The surface this nanobody covers is mostly helical and water-repelling, a patch of alanine, leucine and valine with a few polar and charged residues among them. It belongs to a DUF3606 domain-containing protein from Variovorax. All structures and outcomes here are computed rather than measured, so real binding may differ.

The target: MTTPATSPARLFIPPIADSATERSIDVTDPRDIDYWTEALGVTETELRLAVAAVGSSVQDVRDHLGC

The starting nanobody: QVQLVESGGGLVQTGGSLRLSCAASGRTSSISPMGWFRQAPGKEREFVSSINWSGDRTFYANSVKGRFTISRDNAKNTVYLQMNSLKAEDTAVYYCAALVRPRRGGGYSGPYAYWGQGTQVTVSS

In silico complex, binder last:
Amino acid sequence: MTTPATSPARLFIPPIADSATERSIDVTDPRDIDYWTEALGVTETELRLAVAAVGSSVQDVRDHLGC
Amino acid sequence: QVQLVESGGGLVQTGGSLRLSCAASGRTSSISPMGWFRQAPGKEREFVSSINWSGDRTFYANSVKGRFTISRDNAKNTVYLQMNSLKAEDTAVYYCAALVRPRRGGGYSGPYAYWGQGTQVTVSS
């Protein structure tokens, strides 16, 4: 059970920055938490607390964490 | 630097209640989000709850929704976790964490997570 079972069903790297800034982190989905911790290079703790501070917008979280 | 000290843990029967406190000192985290995490023996640490500075944005793990309530008193630099309807699976060491931005850094280094020492919660039948 240590191997990630998460499969991003809709993972798509958008080619433009506007698409990236519209993405949201679904904090209720463990697969989304795993994805964004990996993609942003942060710990789950940092991600969870950043979402508490600024909401679930990926761009706002990136700005808050400096990544 | 910030220090976090948890308190309020103990032994309680299933169905009982406990209130955990996390007092912050040093450079205060009054502008910082805080949260609770827990770790049972042999398990990975898991998220429990988080709260923003003003207290108006809160989050809960699905396993605790409806039973636990996070709150904060910024005058005391303290965050609380009210735990009701406790179950055996809530047995864990509970850790407080805060995400604090460095004030003195010249560069834009990211914020740092600070952790308390943990407080044991044991729920017995």

Numbering runs sequentially along each chain, with no antibody scheme. All three binding loops (CDR1, CDR2 and CDR3) reach the target, while framework residues Phe37 and Trp115 rest on target Thr45, and Phe47 on target Arg48. This design begins as the current lead.

The first mutant has leucine in place of Phe59, which lies against target Val27, Val51 and Ala52, and proline in place of Ala98, which grazes target Leu49. Predicted affinity is far lower, and no reliable binding position emerges. Leucine may cover less than the ring does, or proline may distort CDR3.

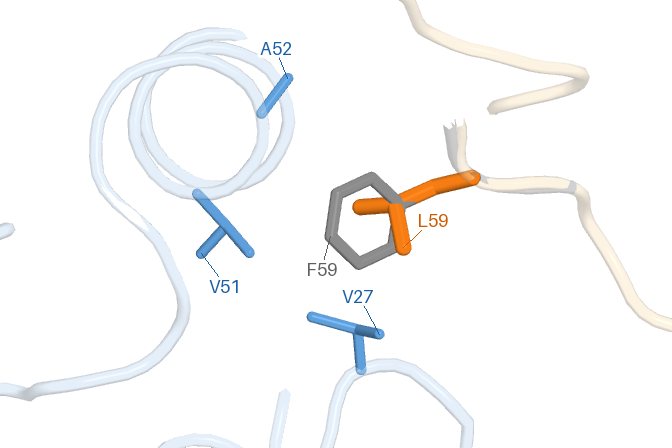
Leucine in place of Phe59, overlaid on the lead's pose, with the old side chain gray, the new one orange, and target Val27, Val51 and Ala52 blue. Dashes in these pictures mark polar contacts in a single prediction; the discussion ignores those that don't recur across predictions.

Next come aspartate in place of Ser29, tryptophan in place of Leu99 and alanine in place of Arg101. Ser29 has no lasting contact, Leu99 touches target Glu46, Leu49 and Ala50, and Arg101 hydrogen-bonds to the backbone of target Asp63 and His64. The set is predicted to be strongly deleterious, leaving the docking uncertain. Tryptophan could be too bulky against the helix.

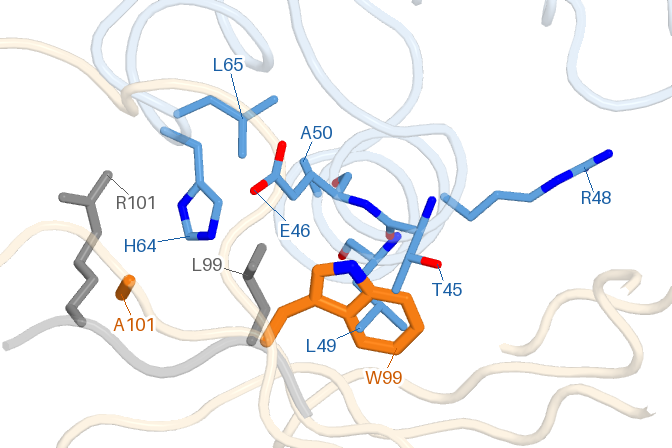
Tryptophan in place of Leu99 and alanine in place of Arg101, overlaid on the lead's pose near target Glu46, Leu49 and His64.

Leucine in place of Phe59 returns, with phenylalanine in place of Asn52, which brushes target Ala52 and Ala53, and asparagine in place of Pro111, which rests on target Leu65. This mutant greatly underperforms in silico and cannot be placed reliably. Suspicion falls again on losing the Phe59 ring, though either companion could contribute.

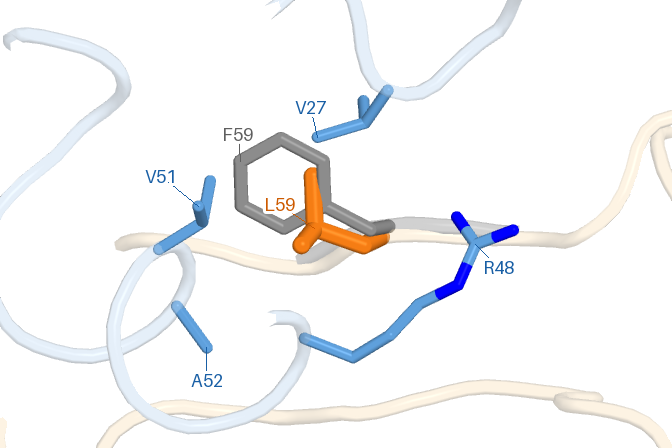
Leucine in place of Phe59, superimposed on the lead's pose beside target Val27, Val51 and Ala52.

Another mutant puts asparagine in place of Ser54, tryptophan in place of Tyr108 and arginine in place of Gly110. Of the old residues, only Gly110 even skims the target, at Leu65. Predicted affinity is higher, and all three substitutions enter the current lead. None makes a steady contact, but Asn52 now settles against target Ala52 and Ala53, while Arg101 loses its packing against target His64. The benefit may be indirect, since the contacts offer no clear explanation.

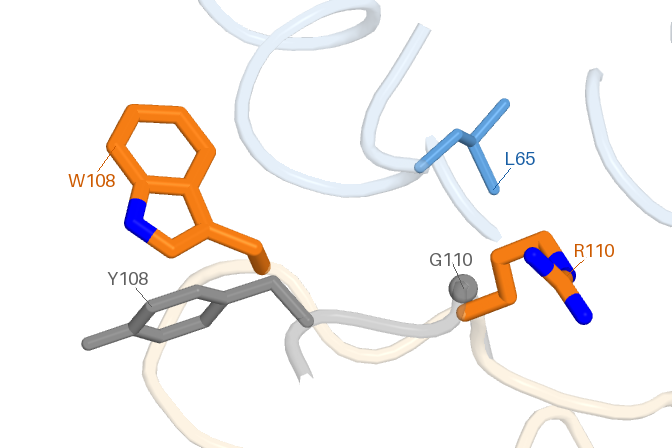
Arginine in place of Gly110 and tryptophan in place of Tyr108, with target Leu65.

On this background come leucine in place of Asn52, serine in place of Arg57 and leucine in place of Ala113. Asn52 touches target Ala52 and Ala53, Arg57 hydrogen-bonds to their backbone and lies along target Val54 and Gly55, and Ala113 grazes target Thr45. The combination is predicted to destabilize the complex severely, and no dependable arrangement appears. Serine is probably too short to replace arginine's bonds.

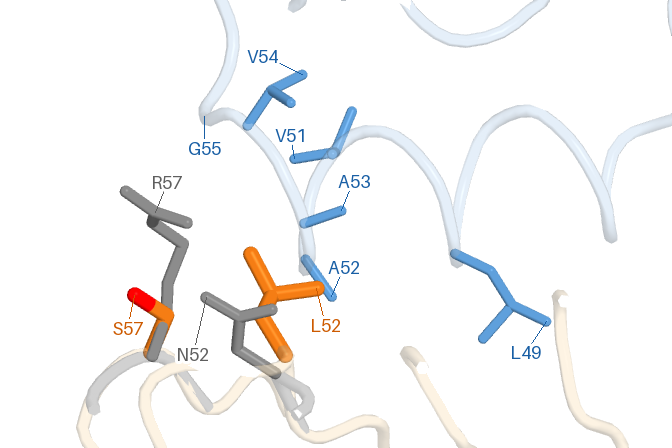
Serine in place of Arg57 and leucine in place of Asn52, overlaid on the lead's pose along target Ala52 through Gly55.

The next mutant has asparagine in place of Arg57 and phenylalanine in place of both Leu99 and Arg101. The arginines bond to the target backbone, at Ala52 and Ala53 and at His64 respectively, and the leucine sits by target Leu49. It is predicted to be very harmful, with the binding mode unresolved. Lost hydrogen bonds and crowding by rigid rings are both plausible causes.

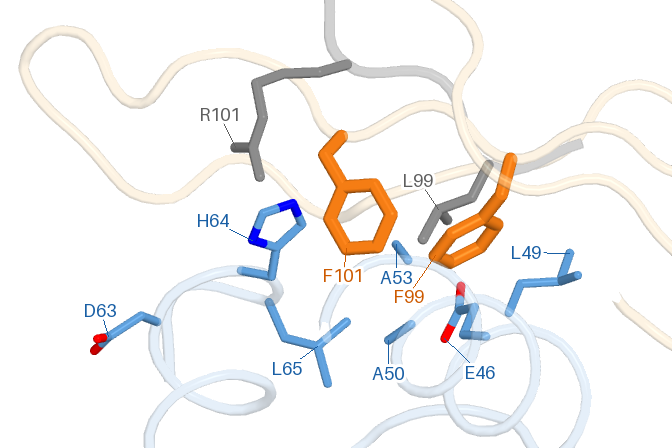
Phenylalanine in place of Leu99 and Arg101, near target Leu49, Ala50 and His64.

Arginine in place of Tyr112, which has no regular target contact, is paired with valine in place of Ala113, which just reaches target Thr45. The pair is predicted to stabilize the complex and joins the current lead. Val113 fits against target Thr45 and Glu46, Leu99 trades target Glu46 for Leu65, and Arg112 finds no steady partner. Valine's branch plausibly fills a small gap, although the substitutions are not tested separately.

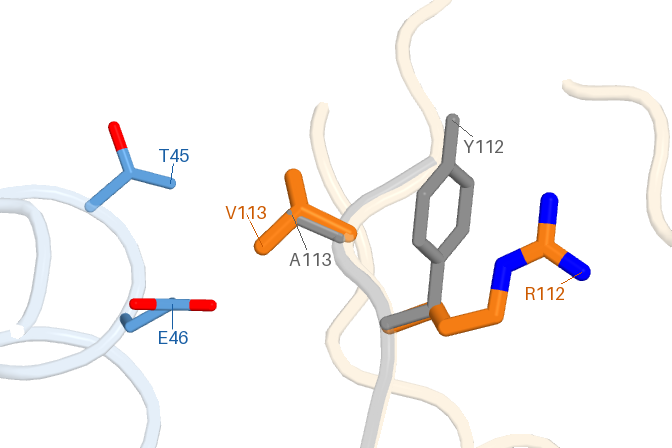
Valine in place of Ala113 and arginine in place of Tyr112, with target Thr45 and Glu46.

In the current lead, Arg110 forms a salt bridge with target Glu46, and Pro33 sits on target Leu49 and Ala53. With arginine in place of Pro33 and lysine in place of Arg110, predicted affinity is much lower and the nanobody's position is uncertain. Lysine keeps the charge, so the likelier problem is a long, charged arginine on a nonpolar spot.

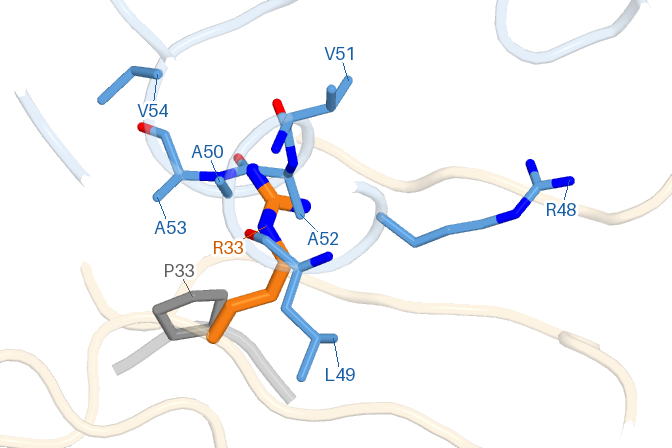
Arginine in place of Pro33, superimposed on the lead's pose by target Leu49 and Ala53.

Then come methionine in place of Arg57, alanine in place of Leu99 and isoleucine in place of Arg110. The old residues respectively bond to target Ala53, touch target Leu49, Ala50 and Leu65, and pair with target Glu46. The mutant underperforms in silico. Met57 still lies along target Val54 and Gly55 but lacks the hydrogen bond, Ala99 reaches only target Leu49, and Ile110 touches target Glu46 without pairing charges. New contacts elsewhere apparently fail to compensate.

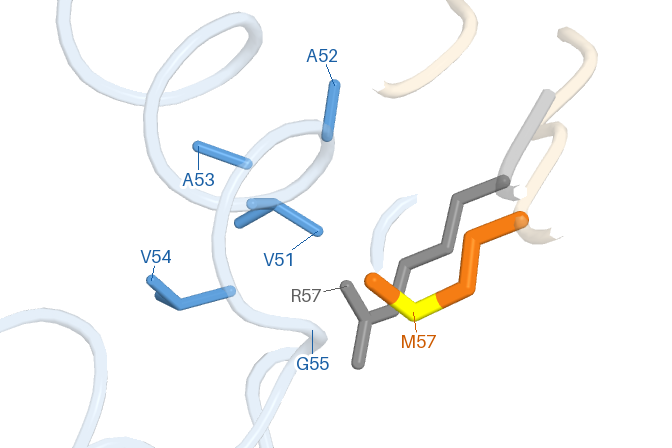
Methionine in place of Arg57, beside target Ala53, Val54 and Gly55.

Aspartate in place of Phe59 and lysine in place of Leu99 alter the residues covering target Val27 and Val51 and target Leu49 and Leu65. They are predicted to be highly deleterious, and no convincing complex forms. Burying charges against these greasy patches probably costs too much.

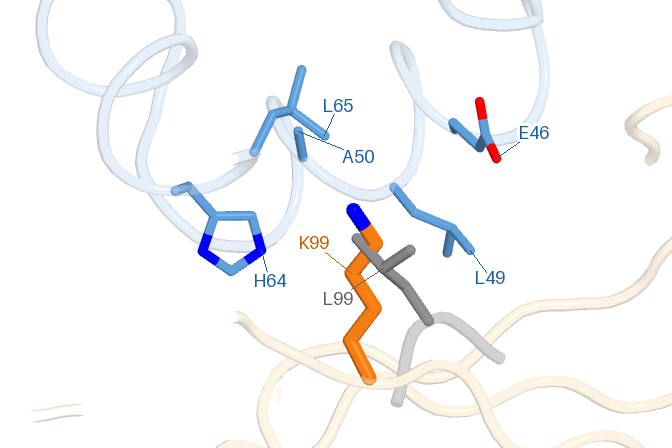
Lysine in place of Leu99, among target Leu49, Ala50 and Leu65.

Another pairing is arginine in place of Asn52, which touches target Ala52 and bonds to the backbone of target Ala53, with tyrosine in place of Pro111, on target Leu65. Predicted affinity is far lower. Both new residues keep their packing partners, but position 52 loses its hydrogen bond, and Arg57 loses its own along with its contacts to target Val54 and Gly55. The larger Arg52 may push its neighbour aside.

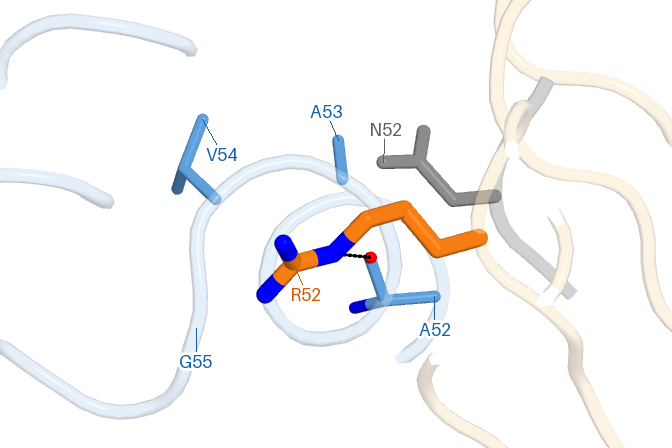
Arginine in place of Asn52, with target Ala52 through Gly55.

The following mutant has aspartate in place of both Pro33 and Gly35, and threonine in place of Ala97. Pro33 rests on target Leu49, which the other two lightly brush. The trio is predicted to destabilize the complex greatly, leaving no trustworthy placement. Two negative charges likely suit that leucine poorly.

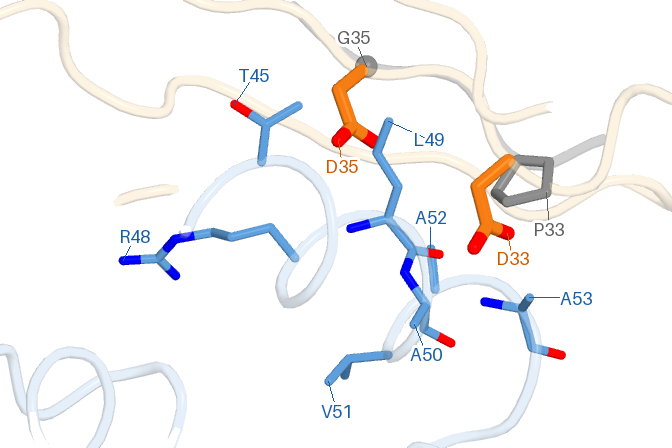
Aspartate in place of Pro33 and Gly35, overlaid on the lead's pose around target Leu49 and Ala53.

Serine in place of Arg101 and glycine in place of Arg110 change the partners of target His64 and Glu46. The result is predicted to be about neutral, and the current lead stays. Ser101 only skims target His64, and Gly110 has no lasting contact. The hydrogen bond and salt bridge thus seem dispensable, perhaps because water serves these groups about as well.

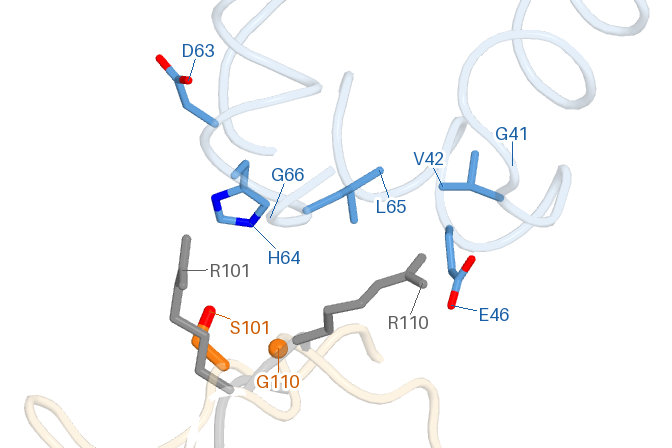
Glycine in place of Arg110 and serine in place of Arg101, with target Glu46 and His64.

Next is glutamate in place of Arg101, the backbone partner of target His64, with alanine in place of Val113, which sits on target Thr45 and Glu46. This is predicted to be harmful. Only glancing contacts with target His64 and Thr45 remain at these positions, and Asn52 loses its packing. The smaller alanine may be responsible, or glutamate may be repelled by target Asp63.

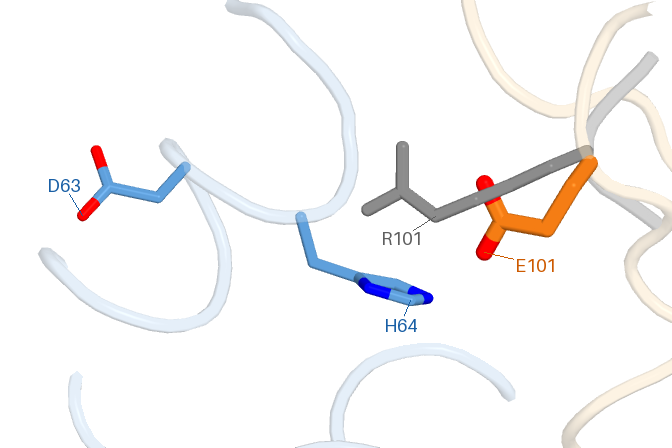
Glutamate in place of Arg101, near target Asp63 and His64.

Tyrosine in place of Asn52, beside target Ala52 and Ala53, comes with glycine in place of Arg110, the partner of target Glu46. The mutant underperforms badly in silico, without a clear docking. Since the glycine was tolerated earlier, tyrosine's bulk is the likelier cause.

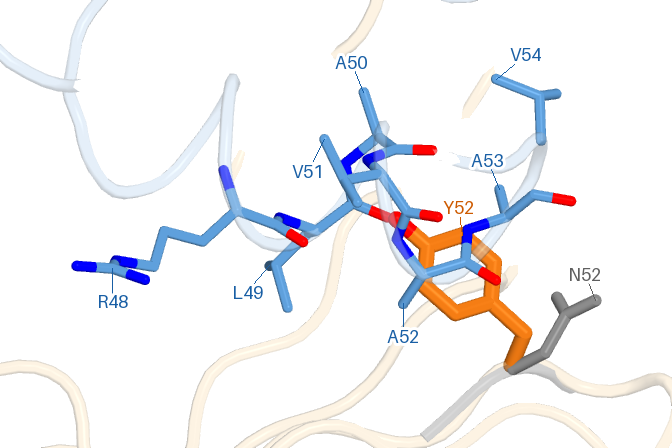
Tyrosine in place of Asn52, superimposed on the lead's pose at target Ala52 and Ala53.

A further mutant carries tryptophan in place of Met34, which grazes target Leu49, valine in place of Arg57, which bonds to target Ala53, and methionine in place of Pro111, on target Leu65. Predicted affinity is much lower, and the binding position is unresolved. Valine's side chain cannot hydrogen-bond, and tryptophan might disturb the nanobody's core.

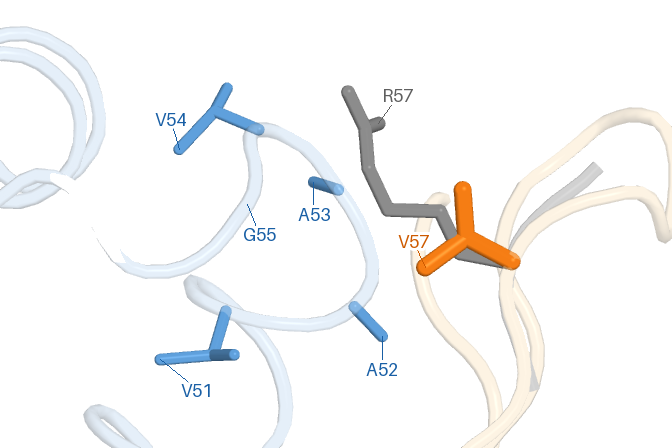
Valine in place of Arg57, overlaid on the lead's pose along target Ala52 through Gly55.

Arginine in place of Ser50, which lightly touches target Arg48, Leu49 and Ala52, accompanies valine in place of Leu99 and histidine in place of Arg110, the partners of target Leu49 and Glu46. The set is predicted to be strongly deleterious and yields no reliable complex. Arginine may lack room there and repel target Arg48, while valine shortens the reach of position 99.

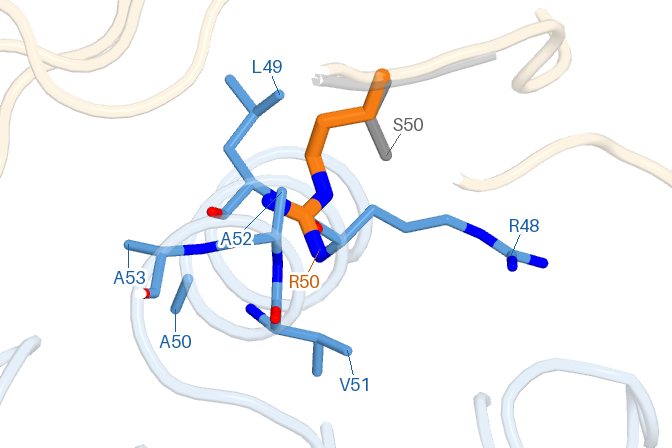
Arginine in place of Ser50, superimposed on the lead's pose by target Arg48, Leu49 and Ala52.

Glycine in place of Arg110 and alanine in place of Val113 change two residues that contact target Glu46. Predicted affinity is lower. Gly110 merely brushes target Leu65, as Ala113 does target Thr45, and Leu99 shifts from target Leu65 back to Glu46. Given the earlier tolerance of glycine, losing valine is the probable cause.

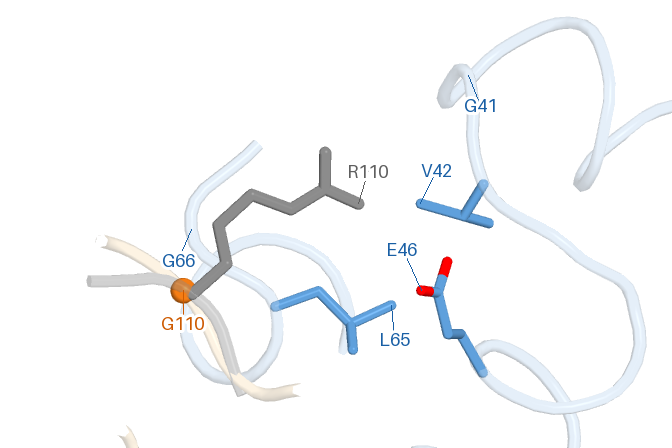
Glycine in place of Arg110, with target Glu46 and Leu65.

Arginine in place of Leu99, which covers target Leu49, Ala50 and Leu65, is combined with glycine in place of Arg110 and leucine in place of Val113, both beside target Glu46. This is predicted to be very harmful, with no credible docking. A charge in the nonpolar patch is the likely trouble, though leucine may also crowd position 113.

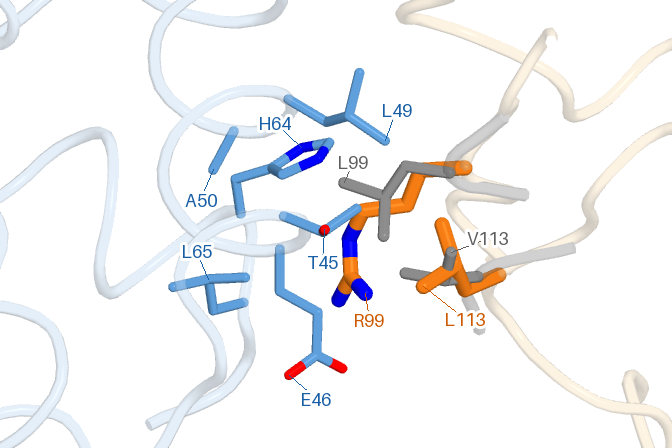
Arginine in place of Leu99 and leucine in place of Val113, near target Thr45, Glu46, Leu49 and Leu65.

The best design overall has asparagine in place of Ser54, tryptophan in place of Tyr108, arginine in place of both Gly110 and Tyr112, and valine in place of Ala113. Its predicted affinity is far higher than the starting nanobody's.

Its sequence: QVQLVESGGGLVQTGGSLRLSCAASGRTSSISPMGWFRQAPGKEREFVSSINWNGDRTFYANSVKGRFTISRDNAKNTVYLQMNSLKAEDTAVYYCAALVRPRRGGGWSRPRVYWGQGTQVTVSS

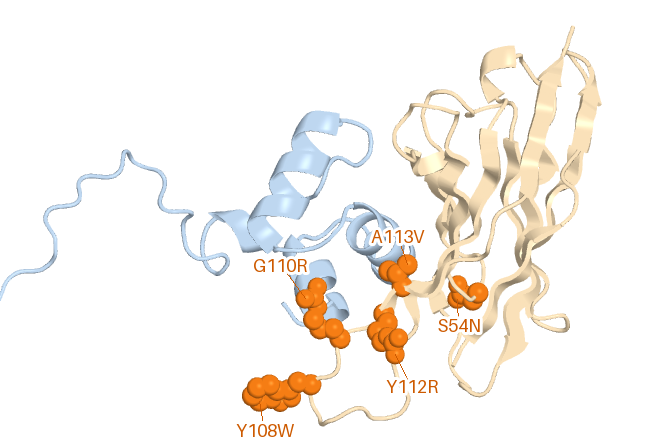
The whole final complex, with the target pale blue, the nanobody pale orange and side chains that differ from the start as orange spheres.

Because every mutant combines substitutions, lessons about single positions are inferences. The predictions favor closely fitted nonpolar side chains: compact Pro33 on target Leu49 and Ala53, aromatic Phe59 over target Val27, Val51 and Ala52, and medium-sized Leu99 across target Leu49, Ala50 and Leu65. Pro111 adds cover at target Leu65, and valine appears better than alanine at 113, against target Thr45 and Glu46. The framework aromatics Phe37, Phe47 and Trp115, never varied, complete this surface.

Among polar contacts, the predictions favor small Asn52 and long Arg57, both bonding to the backbone of target Ala53, whereas the bonds from Arg101 and Arg110 look optional. What they suggest avoiding is charge at binder positions 33, 59 and 99, extra bulk at 50, 52 and 99, and any side chain at 57 that cannot reach and bond to the target backbone.